# Swapping side chains in a minibinder against a YubB ferredoxin-like domain

A tryptophan in one of the target's strands was the landmark of this binding site, with glutamates, a valine and a tyrosine nearby. The target was a YubB ferredoxin-like domain-containing protein from the Terrabacteria group, and the binder was a 76-residue minibinder.

Target sequence: MGYYVRIEETASNFKIKKENFERGYEIVCDLNRHDYLKHGGKFGGDPTPKPADSKSCAGNPDVWFSWMPWNYDELCGNLVEVLEMVGFGVEFDDAGNISGLSYDDKTGCEETFLNALKPVIEEGSYLTWAGEEGGEWGMVF

Starting binder: NLDPDTIILTVDLDGNGKILIYDSNGNLIEEEEAVEDETRKERVIRILRIVLARFPGYSIRWRVENGILIITLTPN

Here is the predicted structure of the unmutated complex.
Amino acid sequence: MGYYVRIEETASNFKIKKENFERGYEIVCDLNRHDYLKHGGKFGGDPTPKPADSKSCAGNPDVWFSWMPWNYDELCGNLVEVLEMVGFGVEFDDAGNISGLSYDDKTGCEETFLNALKPVIEEGSYLTWAGEEGGEWGMVF
Amino acid sequence: NLDPDTIILTVDLDGNGKILIYDSNGNLIEEEEAVEDETRKERVIRILRIVLARFPGYSIRWRVENGILIITLTPN
């Protein structure tokens, strides 16, 4: 049974300026090096060397973020694609900045990715969350 | 979230009087007057603004549990 969480969009205000998308992408690609933050993967072993045909420099084929491919940094070409693969819907303003996030899916690695992205999230951004049993929580950047 | 520089604050949201913000040792670190016609969500937002002003350079994760607002501050 998956536990579902959602962003309450009317109680949230989120921004990443487009000039920071490349830095944000580098951050989430580098995040894939941090196996200790991952909770998906094969049981019963230490991480193994990457397959010879993998192009991912960061990923570990034996340990991955929940619901994410182990090599998402190879599969995605930009920040928005990574966010969408995590499960976020991404909204843009007229200037091309990310001006909103939606989420309505099983909980997994969403907060891990958001915490890593703090350096590129506009100060004072906040997200309000609700759980399927009525829990409330949030983050302020 | 267990960084040694992490700060945890609590606020009883169901109180009828002043907003009282306590640290994890039970010390009162901030108090504010009640505001009329404030919803619980508006009260949370106002408390978070006070906390952000008091603790610059921190990020917040907050939750509500049994009428208690629990605020976790992590250094940026």
């Amino acid at each position: 049974m998956g536990y579902y969480v959602r962003i309450e969009e009317t109680a949230s205000n989120f921004k990443i300026k487009k000039e920071n998308f490349e830095r944000g992408y580098e951050i989430v690609c580098d995040l894939n090096r941090h196996d200790y933050l991952k909770h998906g993967g094969k049981f019963g072993g230490d991480p193994t060397p990457k397959p010879a045909d993998s192009k991912s420099c960061a990923g570990n084929p034996d340990v991955w973020f929940s619901w994410m491919p182990w090599n998402y940094d190879e599969l995605c070409g930009n920040l928005v694609e990574v966010l969408e693969m995590v499960g976020f819907g991404v909204e843009f303003d007229d200037a091309g900045n990310i001006s909103g996030l939606s989420y309505d899916d099983k909980t997994g690695c969403e907060e891990t990715f958001l915490n890593a992205l703090k350096p590129v999230i506009e100060e004072g951004s906040y997200l309000t969350w609700a759980g399927e049993e009525g829990g409330e929580w949030g983050m302020v950047f | 979230n267990l960084d040694p520089d992490t700060i945890i604050l609590t606020v009883d949201l169901d109180g009828n009087g002043k907003i009282l913000i306590y640290d994890s040792n039970g010390n009162l670190i901030e108090e504010e007057e009640a505001v009329e016609d404030e919803t619980r969500k508006e009260r949370v937002i106002r408390i978070l603004r006070i906390v952000l002003a008091r603790f610059p350079g921190y990020s917040i994760r907050w939750r509500v549990e049994n009428g208690i607002l629990i605020i976790t501050l992590t250094p940026n």

Every structure and every change in binding described here was computed, with nothing measured at the bench.

In the starting model, the binder's fourth strand ran alongside target residues Glu136 to Val140, which included that landmark, Trp137. The binder's first helix reached target Glu8 and Val140. Each variant made one swap in the current lead, the best design up to that point, and was compared with it.

## 1. Valine 64 to glutamate

Predicted affinity decreased sharply with valine 64 to glutamate, and the starting design remained the lead. In the binder's fourth strand, Val64 had formed a backbone hydrogen bond with target Glu136. The variant could not be placed reliably on the target, so its contacts were unknown. Repulsion between the neighbouring glutamates was one possible cause.

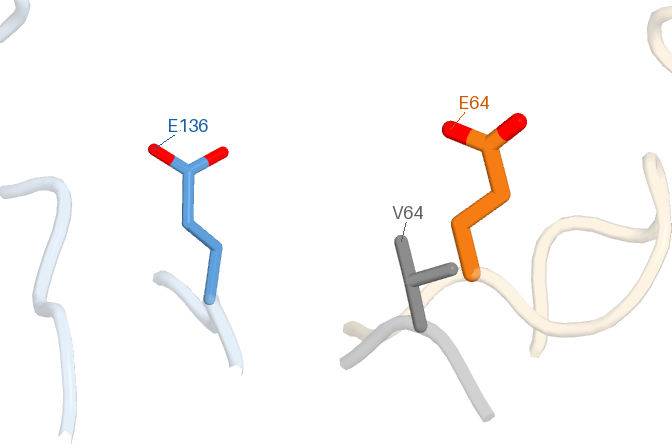
Valine 64 to glutamate beside target Glu136, with the old side chain in gray, the new one in orange and target residues in blue. Dashes in these pictures mark polar contacts in a single prediction; the text follows the consensus of the predictions, so the two can differ.

## 2. Tryptophan 62 to asparagine

Changing tryptophan 62 to asparagine was predicted to be strongly deleterious. From the same strand, Trp62 had rested against target Thr128, Glu136, Trp137 and Gly138, and its backbone had hydrogen-bonded to that of Gly138. The variant yielded no trustworthy binding arrangement. A small, polar amide probably could not replace so broad a ring.

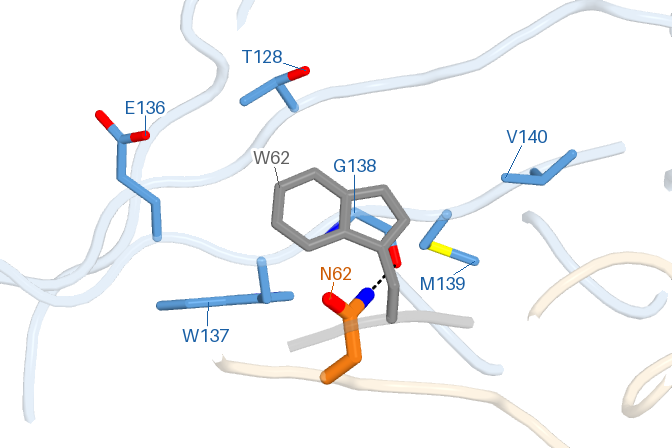
Tryptophan 62 to asparagine, shown with target Thr128 and Glu136 through Val140.

## 3. Arginine 61 to lysine

With arginine 61 to lysine, predicted binding was much weaker. Binder Arg61, also in the fourth strand, had formed a salt bridge with target Glu111 while lying against Trp137. Lysine kept the positive charge, yet the position of the bound variant was uncertain. This hinted that arginine's flat guanidinium group, well suited to an aromatic neighbour, mattered too.

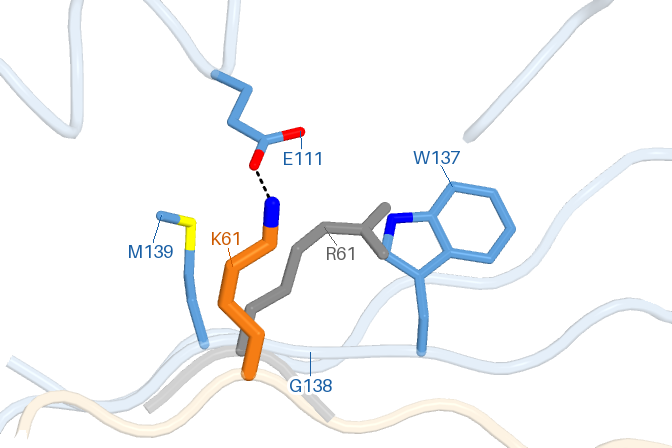
Arginine 61 to lysine near target Glu111, Trp137, Gly138 and Met139.

## 4. Lysine 41 to asparagine

The modelled interface deteriorated after the swap of lysine 41 to asparagine. Lys41 had reached from the binder's first helix to form a salt bridge with target Glu8. Asparagine, shorter and uncharged, could not supply that pairing, which was a plausible reason for the decline, although no dependable structure emerged to confirm it.

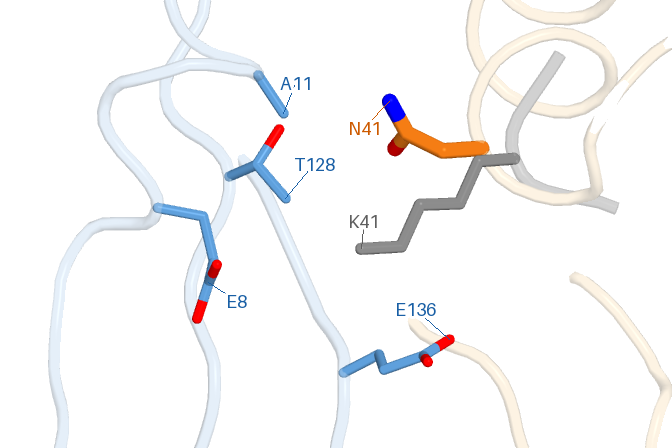
Lysine 41 to asparagine with target Glu8, Ala11, Thr128 and Glu136.

## 5. Leucine 48 to alanine

Predicted affinity increased with leucine 48 to alanine, and this variant became the current lead. Both the old and new side chains in the first helix only grazed target Val140, so the gains lay elsewhere. Binder Ile45 now met target Tyr126, while binder Arg49 leaned on the same ring and hydrogen-bonded to the backbone of target Gly124. Removing bulk may have let the helix settle more comfortably against the target.

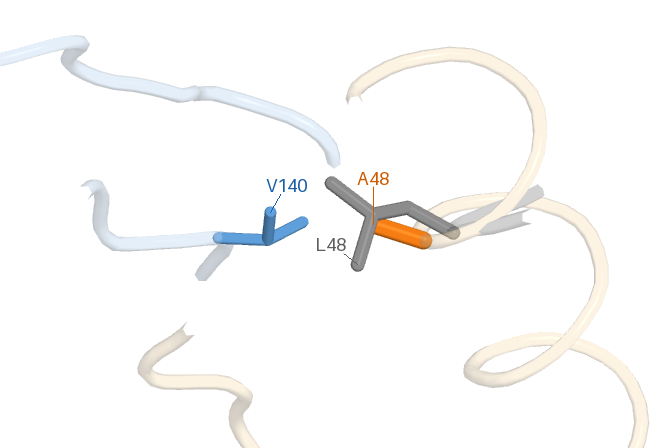
Leucine 48 to alanine next to target Val140.

## 6. Isoleucine 60 to alanine

Swapping isoleucine 60 to alanine was predicted to be neutral, so the lead kept isoleucine. This strand residue retained its backbone hydrogen bond with target Val140 but stopped packing against it. Meanwhile, binder Arg49 reached Val140, Lys41 added a salt bridge with target Glu136, and the backbone of Tyr58 bonded to target Lys118. These gains may have offset the lost hydrophobic contact.

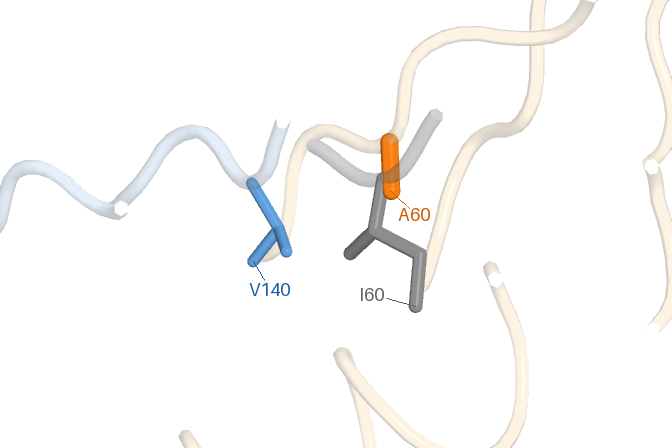
Isoleucine 60 to alanine beside target Val140.

## 7. Arginine 49 to phenylalanine

The modelled interface improved with arginine 49 to phenylalanine, which was carried forward alongside Ala48. On the first helix, arginine had touched target Gly124 and Tyr126 and hydrogen-bonded to the Gly124 backbone. Phenylalanine gave up that bond, kept the packing and extended it to Val140. Covering this largely nonpolar patch with a ring was apparently worth more than the polar interaction.

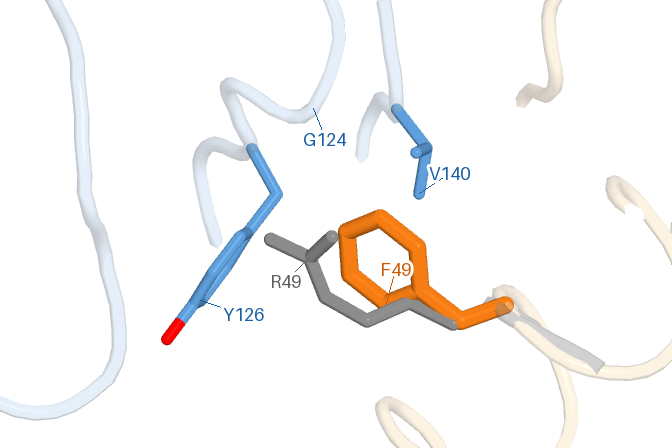
Arginine 49 to phenylalanine among target Gly124, Tyr126 and Val140.

## 8. Arginine 61 to lysine

Applied to the lead carrying Ala48 and Phe49, arginine 61 to lysine greatly decreased predicted affinity. This time the contacts could be read. Lysine lay against target Glu111 and preserved the salt bridge, but the packing with Trp137 disappeared, as did the hydrogen bond from binder Ser59 to target Lys118. Charge alone seemed insufficient here, and arginine stayed.

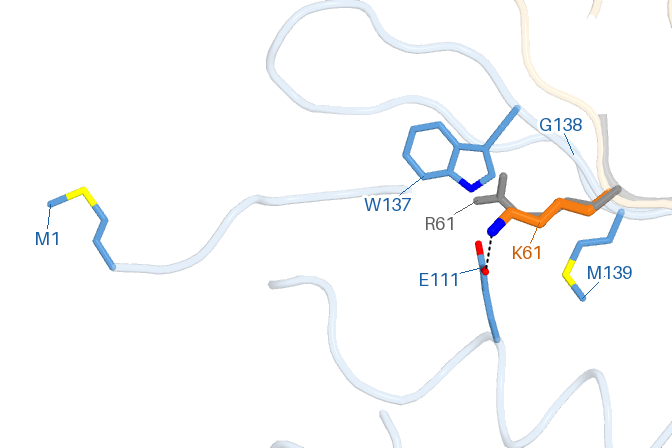
Arginine 61 to lysine with target Met1, Glu111, Trp137, Gly138 and Met139.

## 9. Phenylalanine 49 to isoleucine

Predicted binding was weaker for phenylalanine 49 to isoleucine. The new side chain still met target Tyr126 but no longer covered Gly124 or Val140. Binder Leu52 picked up contact with Val140, without rescuing the variant. Isoleucine was suitably hydrophobic, so its shorter, branched shape was the likelier shortcoming.

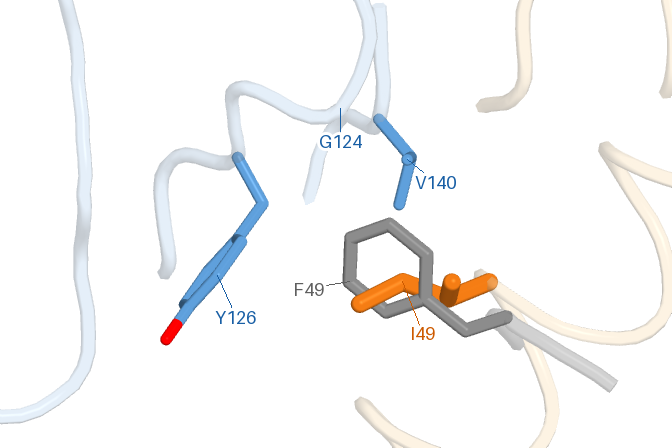
Phenylalanine 49 to isoleucine facing target Gly124, Tyr126 and Val140.

## 10. Tryptophan 62 to phenylalanine

The swap of tryptophan 62 to phenylalanine caused a marked deterioration of the modelled interface. The smaller ring kept contact with target Trp137 and Gly138, retained the backbone hydrogen bond and also touched Val140. However, it lost Thr128 and Glu136, and binder Lys41 came away from target Ala11. Taken with the asparagine result, this suggested that the position needed the full breadth of tryptophan's indole.

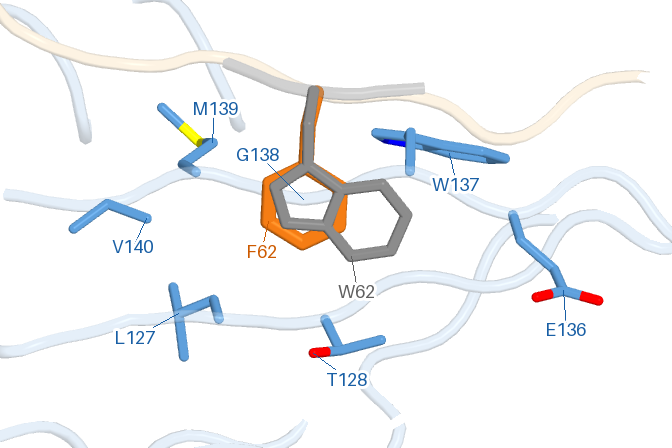
Tryptophan 62 to phenylalanine with target Leu127, Thr128 and Glu136 through Val140.

## 11. Phenylalanine 49 to threonine

Phenylalanine 49 to threonine was predicted to be deleterious. Where the ring had spanned target Gly124, Tyr126 and Val140, threonine merely brushed Val140. Small and partly polar, it presumably left much of the patch uncovered. The current lead kept Phe49.

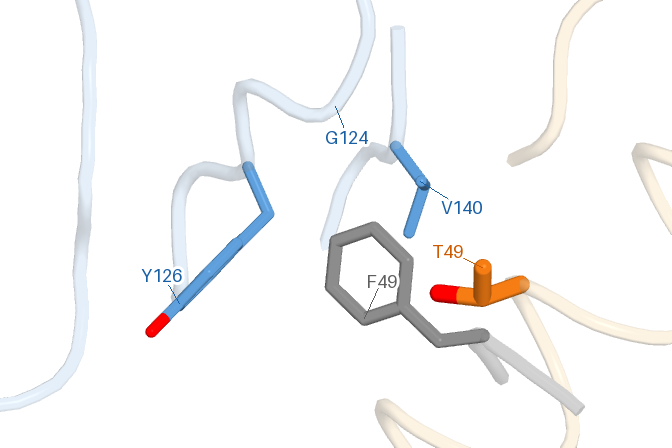
Phenylalanine 49 to threonine near target Gly124, Tyr126 and Val140.

## 12. Phenylalanine 49 to tryptophan

Predicted affinity fell steeply with phenylalanine 49 to tryptophan. The larger ring stayed against target Gly124 and Tyr126 but missed Val140, and binder Lys41 lost its contact with target Ala11. The extra bulk may have nudged the helix out of position, though these modest contact changes did not fully explain so large a drop.

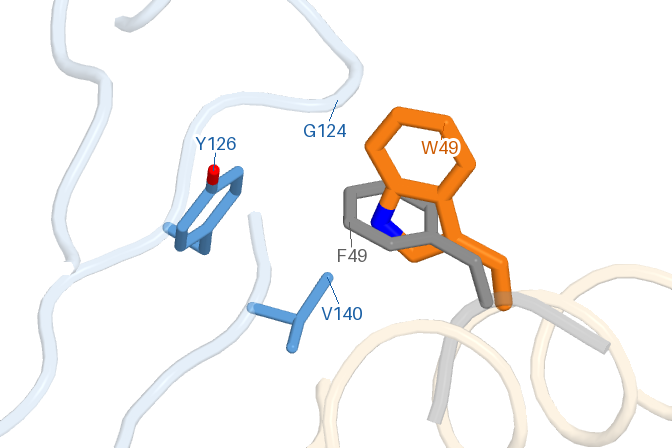
Phenylalanine 49 to tryptophan alongside target Gly124, Tyr126 and Val140.

## 13. Arginine 61 to glycine

For arginine 61 to glycine, predicted binding was far weaker. Both the salt bridge with target Glu111 and the packing against Trp137 vanished, leaving only a faint touch on Gly138. Binder Lys41 also parted from target Ala11. Glycine may have loosened the strand as well, but the loss of Trp137 contact, shared with the lysine variant, offered a common explanation.

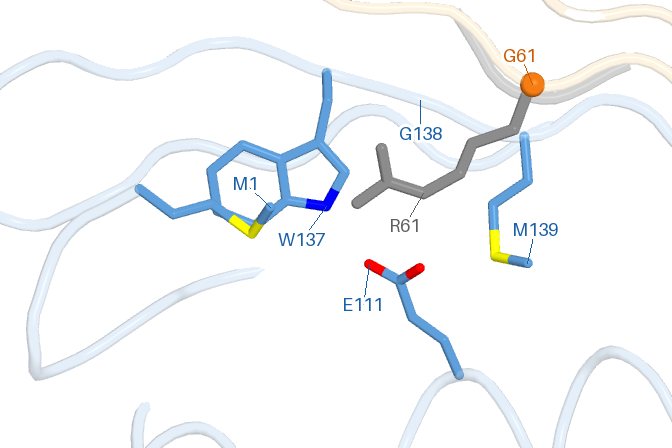
Arginine 61 to glycine with target Met1, Glu111, Trp137, Gly138 and Met139.

## 14. Serine 59 to aspartate

Serine 59 to aspartate was predicted to be beneficial and joined Ala48 and Phe49 in the current lead. In the fourth strand, serine had touched and hydrogen-bonded to target Lys118, whereas aspartate rested against Asn115. On the binder's helix, Ala48 gained firm contact with target Val140, and Leu52 with Val140 and Phe141. A negative charge near Lys118 might have helped, but no salt bridge appeared. The benefit may instead have come from a shift that tightened the hydrophobic packing.

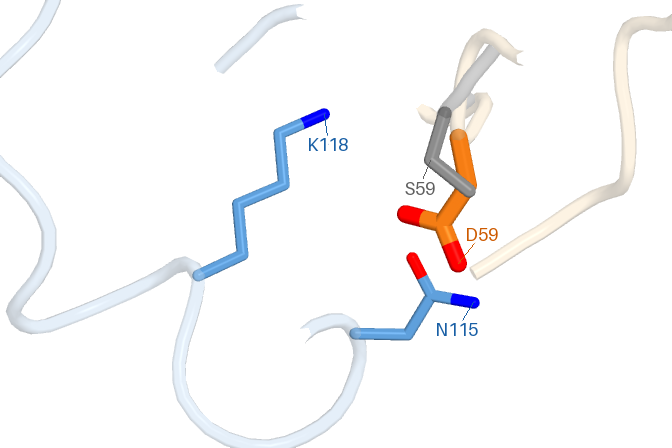
Serine 59 to aspartate near target Asn115 and Lys118, with the old binder superimposed on the new pose.

## 15. Lysine 41 to glycine

The modelled interface deteriorated severely with lysine 41 to glycine. By now, Lys41 formed salt bridges with target Glu8 and Glu136 and lay against Ala11 and Thr128. Glycine made no lasting contact. The losses spread, with binder Ala48 leaving target Val140, Leu52 leaving Phe141 and Asp59 leaving Asn115. The long, charged side chain appeared to anchor the helix, and glycine's flexibility may have added to the damage.

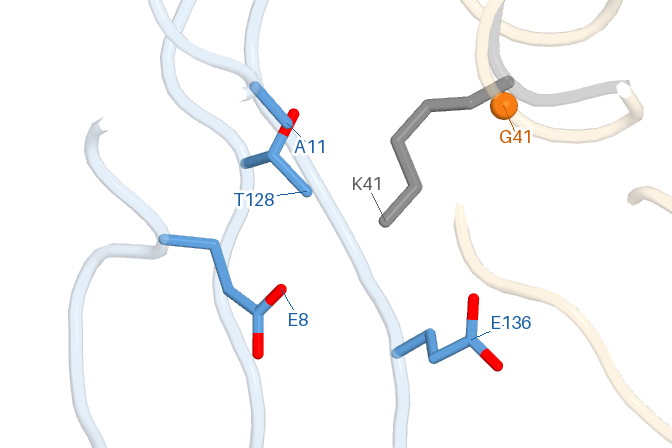
Lysine 41 to glycine among target Glu8, Ala11, Thr128 and Glu136.

## 16. Tyrosine 58 to phenylalanine

Predicted affinity was essentially unchanged by tyrosine 58 to phenylalanine, and the lead kept tyrosine. This residue of the fourth strand hydrogen-bonded to target Lys118 through its backbone both before and after the swap. The missing hydroxyl had played no part in that bond, which probably explained the tolerance.

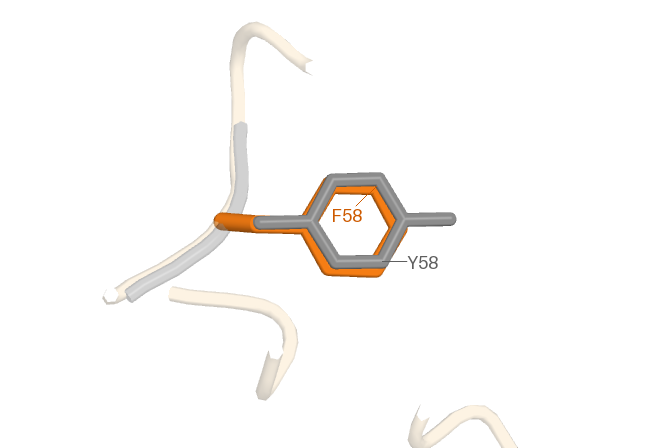
Tyrosine 58 to phenylalanine, with no target residue near enough to be drawn.

## 17. Isoleucine 29 to valine

Changing isoleucine 29 to valine left predicted binding about the same, and the swap was not kept. Neither side chain made sustained contact with the target from this position in the binder's third strand. Trimming one carbon from a branched residue away from the interface probably disturbed little.

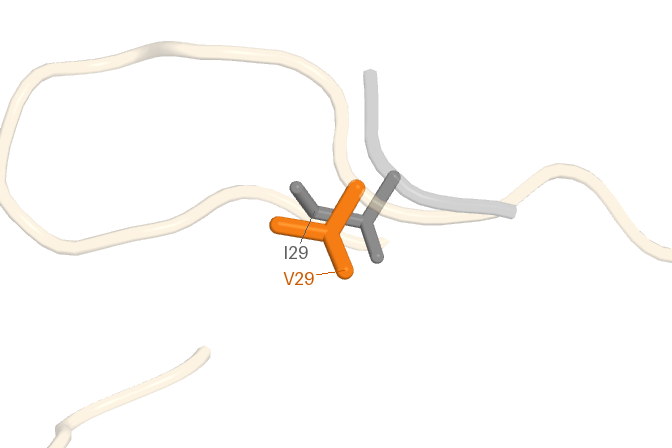
Isoleucine 29 to valine, with no target residue close enough to appear.

## 18. Isoleucine 45 to histidine

The swap of isoleucine 45 to histidine was predicted to be highly deleterious. Both residues lay against target Tyr126 from the first helix, but in the variant binder Lys41 lost contact with target Thr128. A polar ring may have fitted less well than the branched hydrocarbon and disturbed the lysine a turn away. The contacts alone did not account for the size of the decline.

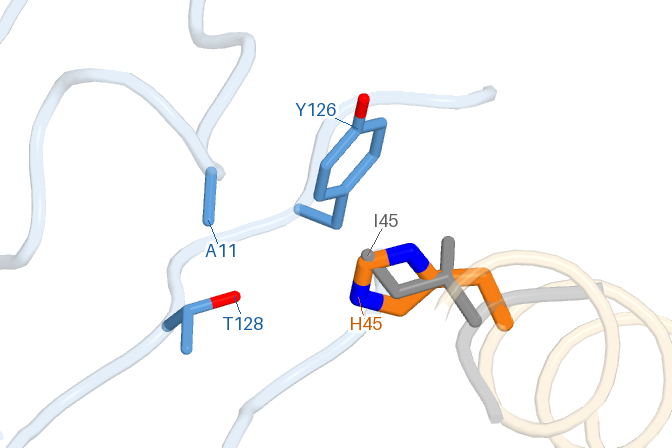
Isoleucine 45 to histidine with target Ala11, Tyr126 and Thr128.

## What the predictions favored for this target

The best design was variant 14, combining leucine 48 to alanine, arginine 49 to phenylalanine and serine 59 to aspartate. Its interface was modelled with confidence, and its predicted binding was much stronger than that of the starting design.

Final binder: NLDPDTIILTVDLDGNGKILIYDSNGNLIEEEEAVEDETRKERVIRIAFIVLARFPGYDIRWRVENGILIITLTPN

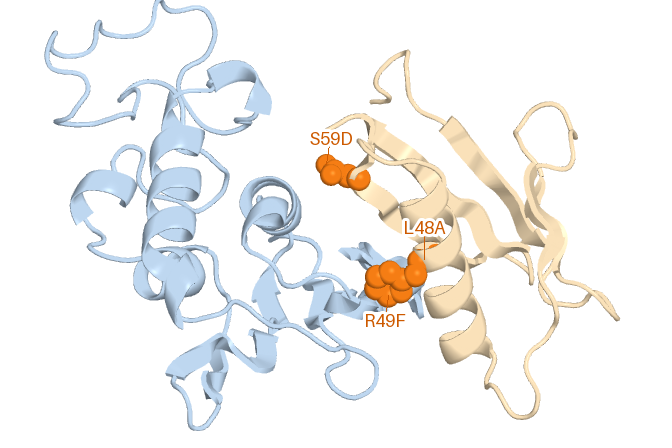
The final complex, with the target in pale blue, the binder in pale orange and the side chains that differ from the start as orange spheres.

The predictions favored a binder strand paired with the target's, through backbone hydrogen bonds from Ile60 to target Val140 and from Trp62 to target Gly138. Position 62 called for a broad indole reaching target Thr128 and Glu136. Position 61 called for arginine, which could both pair with target Glu111 and lie against Trp137, a ring that binder Arg63 also touched. Aspartate was preferred to serine at 59, beside target Asn115. Positions 58 and 60, which bonded through their backbones, tolerated the swaps tried.

On the binder's helix, the predictions favored a long, positive side chain at 41 for target Glu8 and Glu136, followed by a closely fitted hydrophobic face. That meant isoleucine at 45 against target Tyr126, a small alanine at 48 against Val140, phenylalanine at 49 across Gly124, Tyr126 and Val140, and leucine at 52 against Val140 and Phe141.

The swaps to avoid, according to the models, were short, uncharged residues at 41, histidine at 45, smaller or larger substitutes for phenylalanine at 49, lysine or glycine at 61, smaller residues at 62 and glutamate at 64.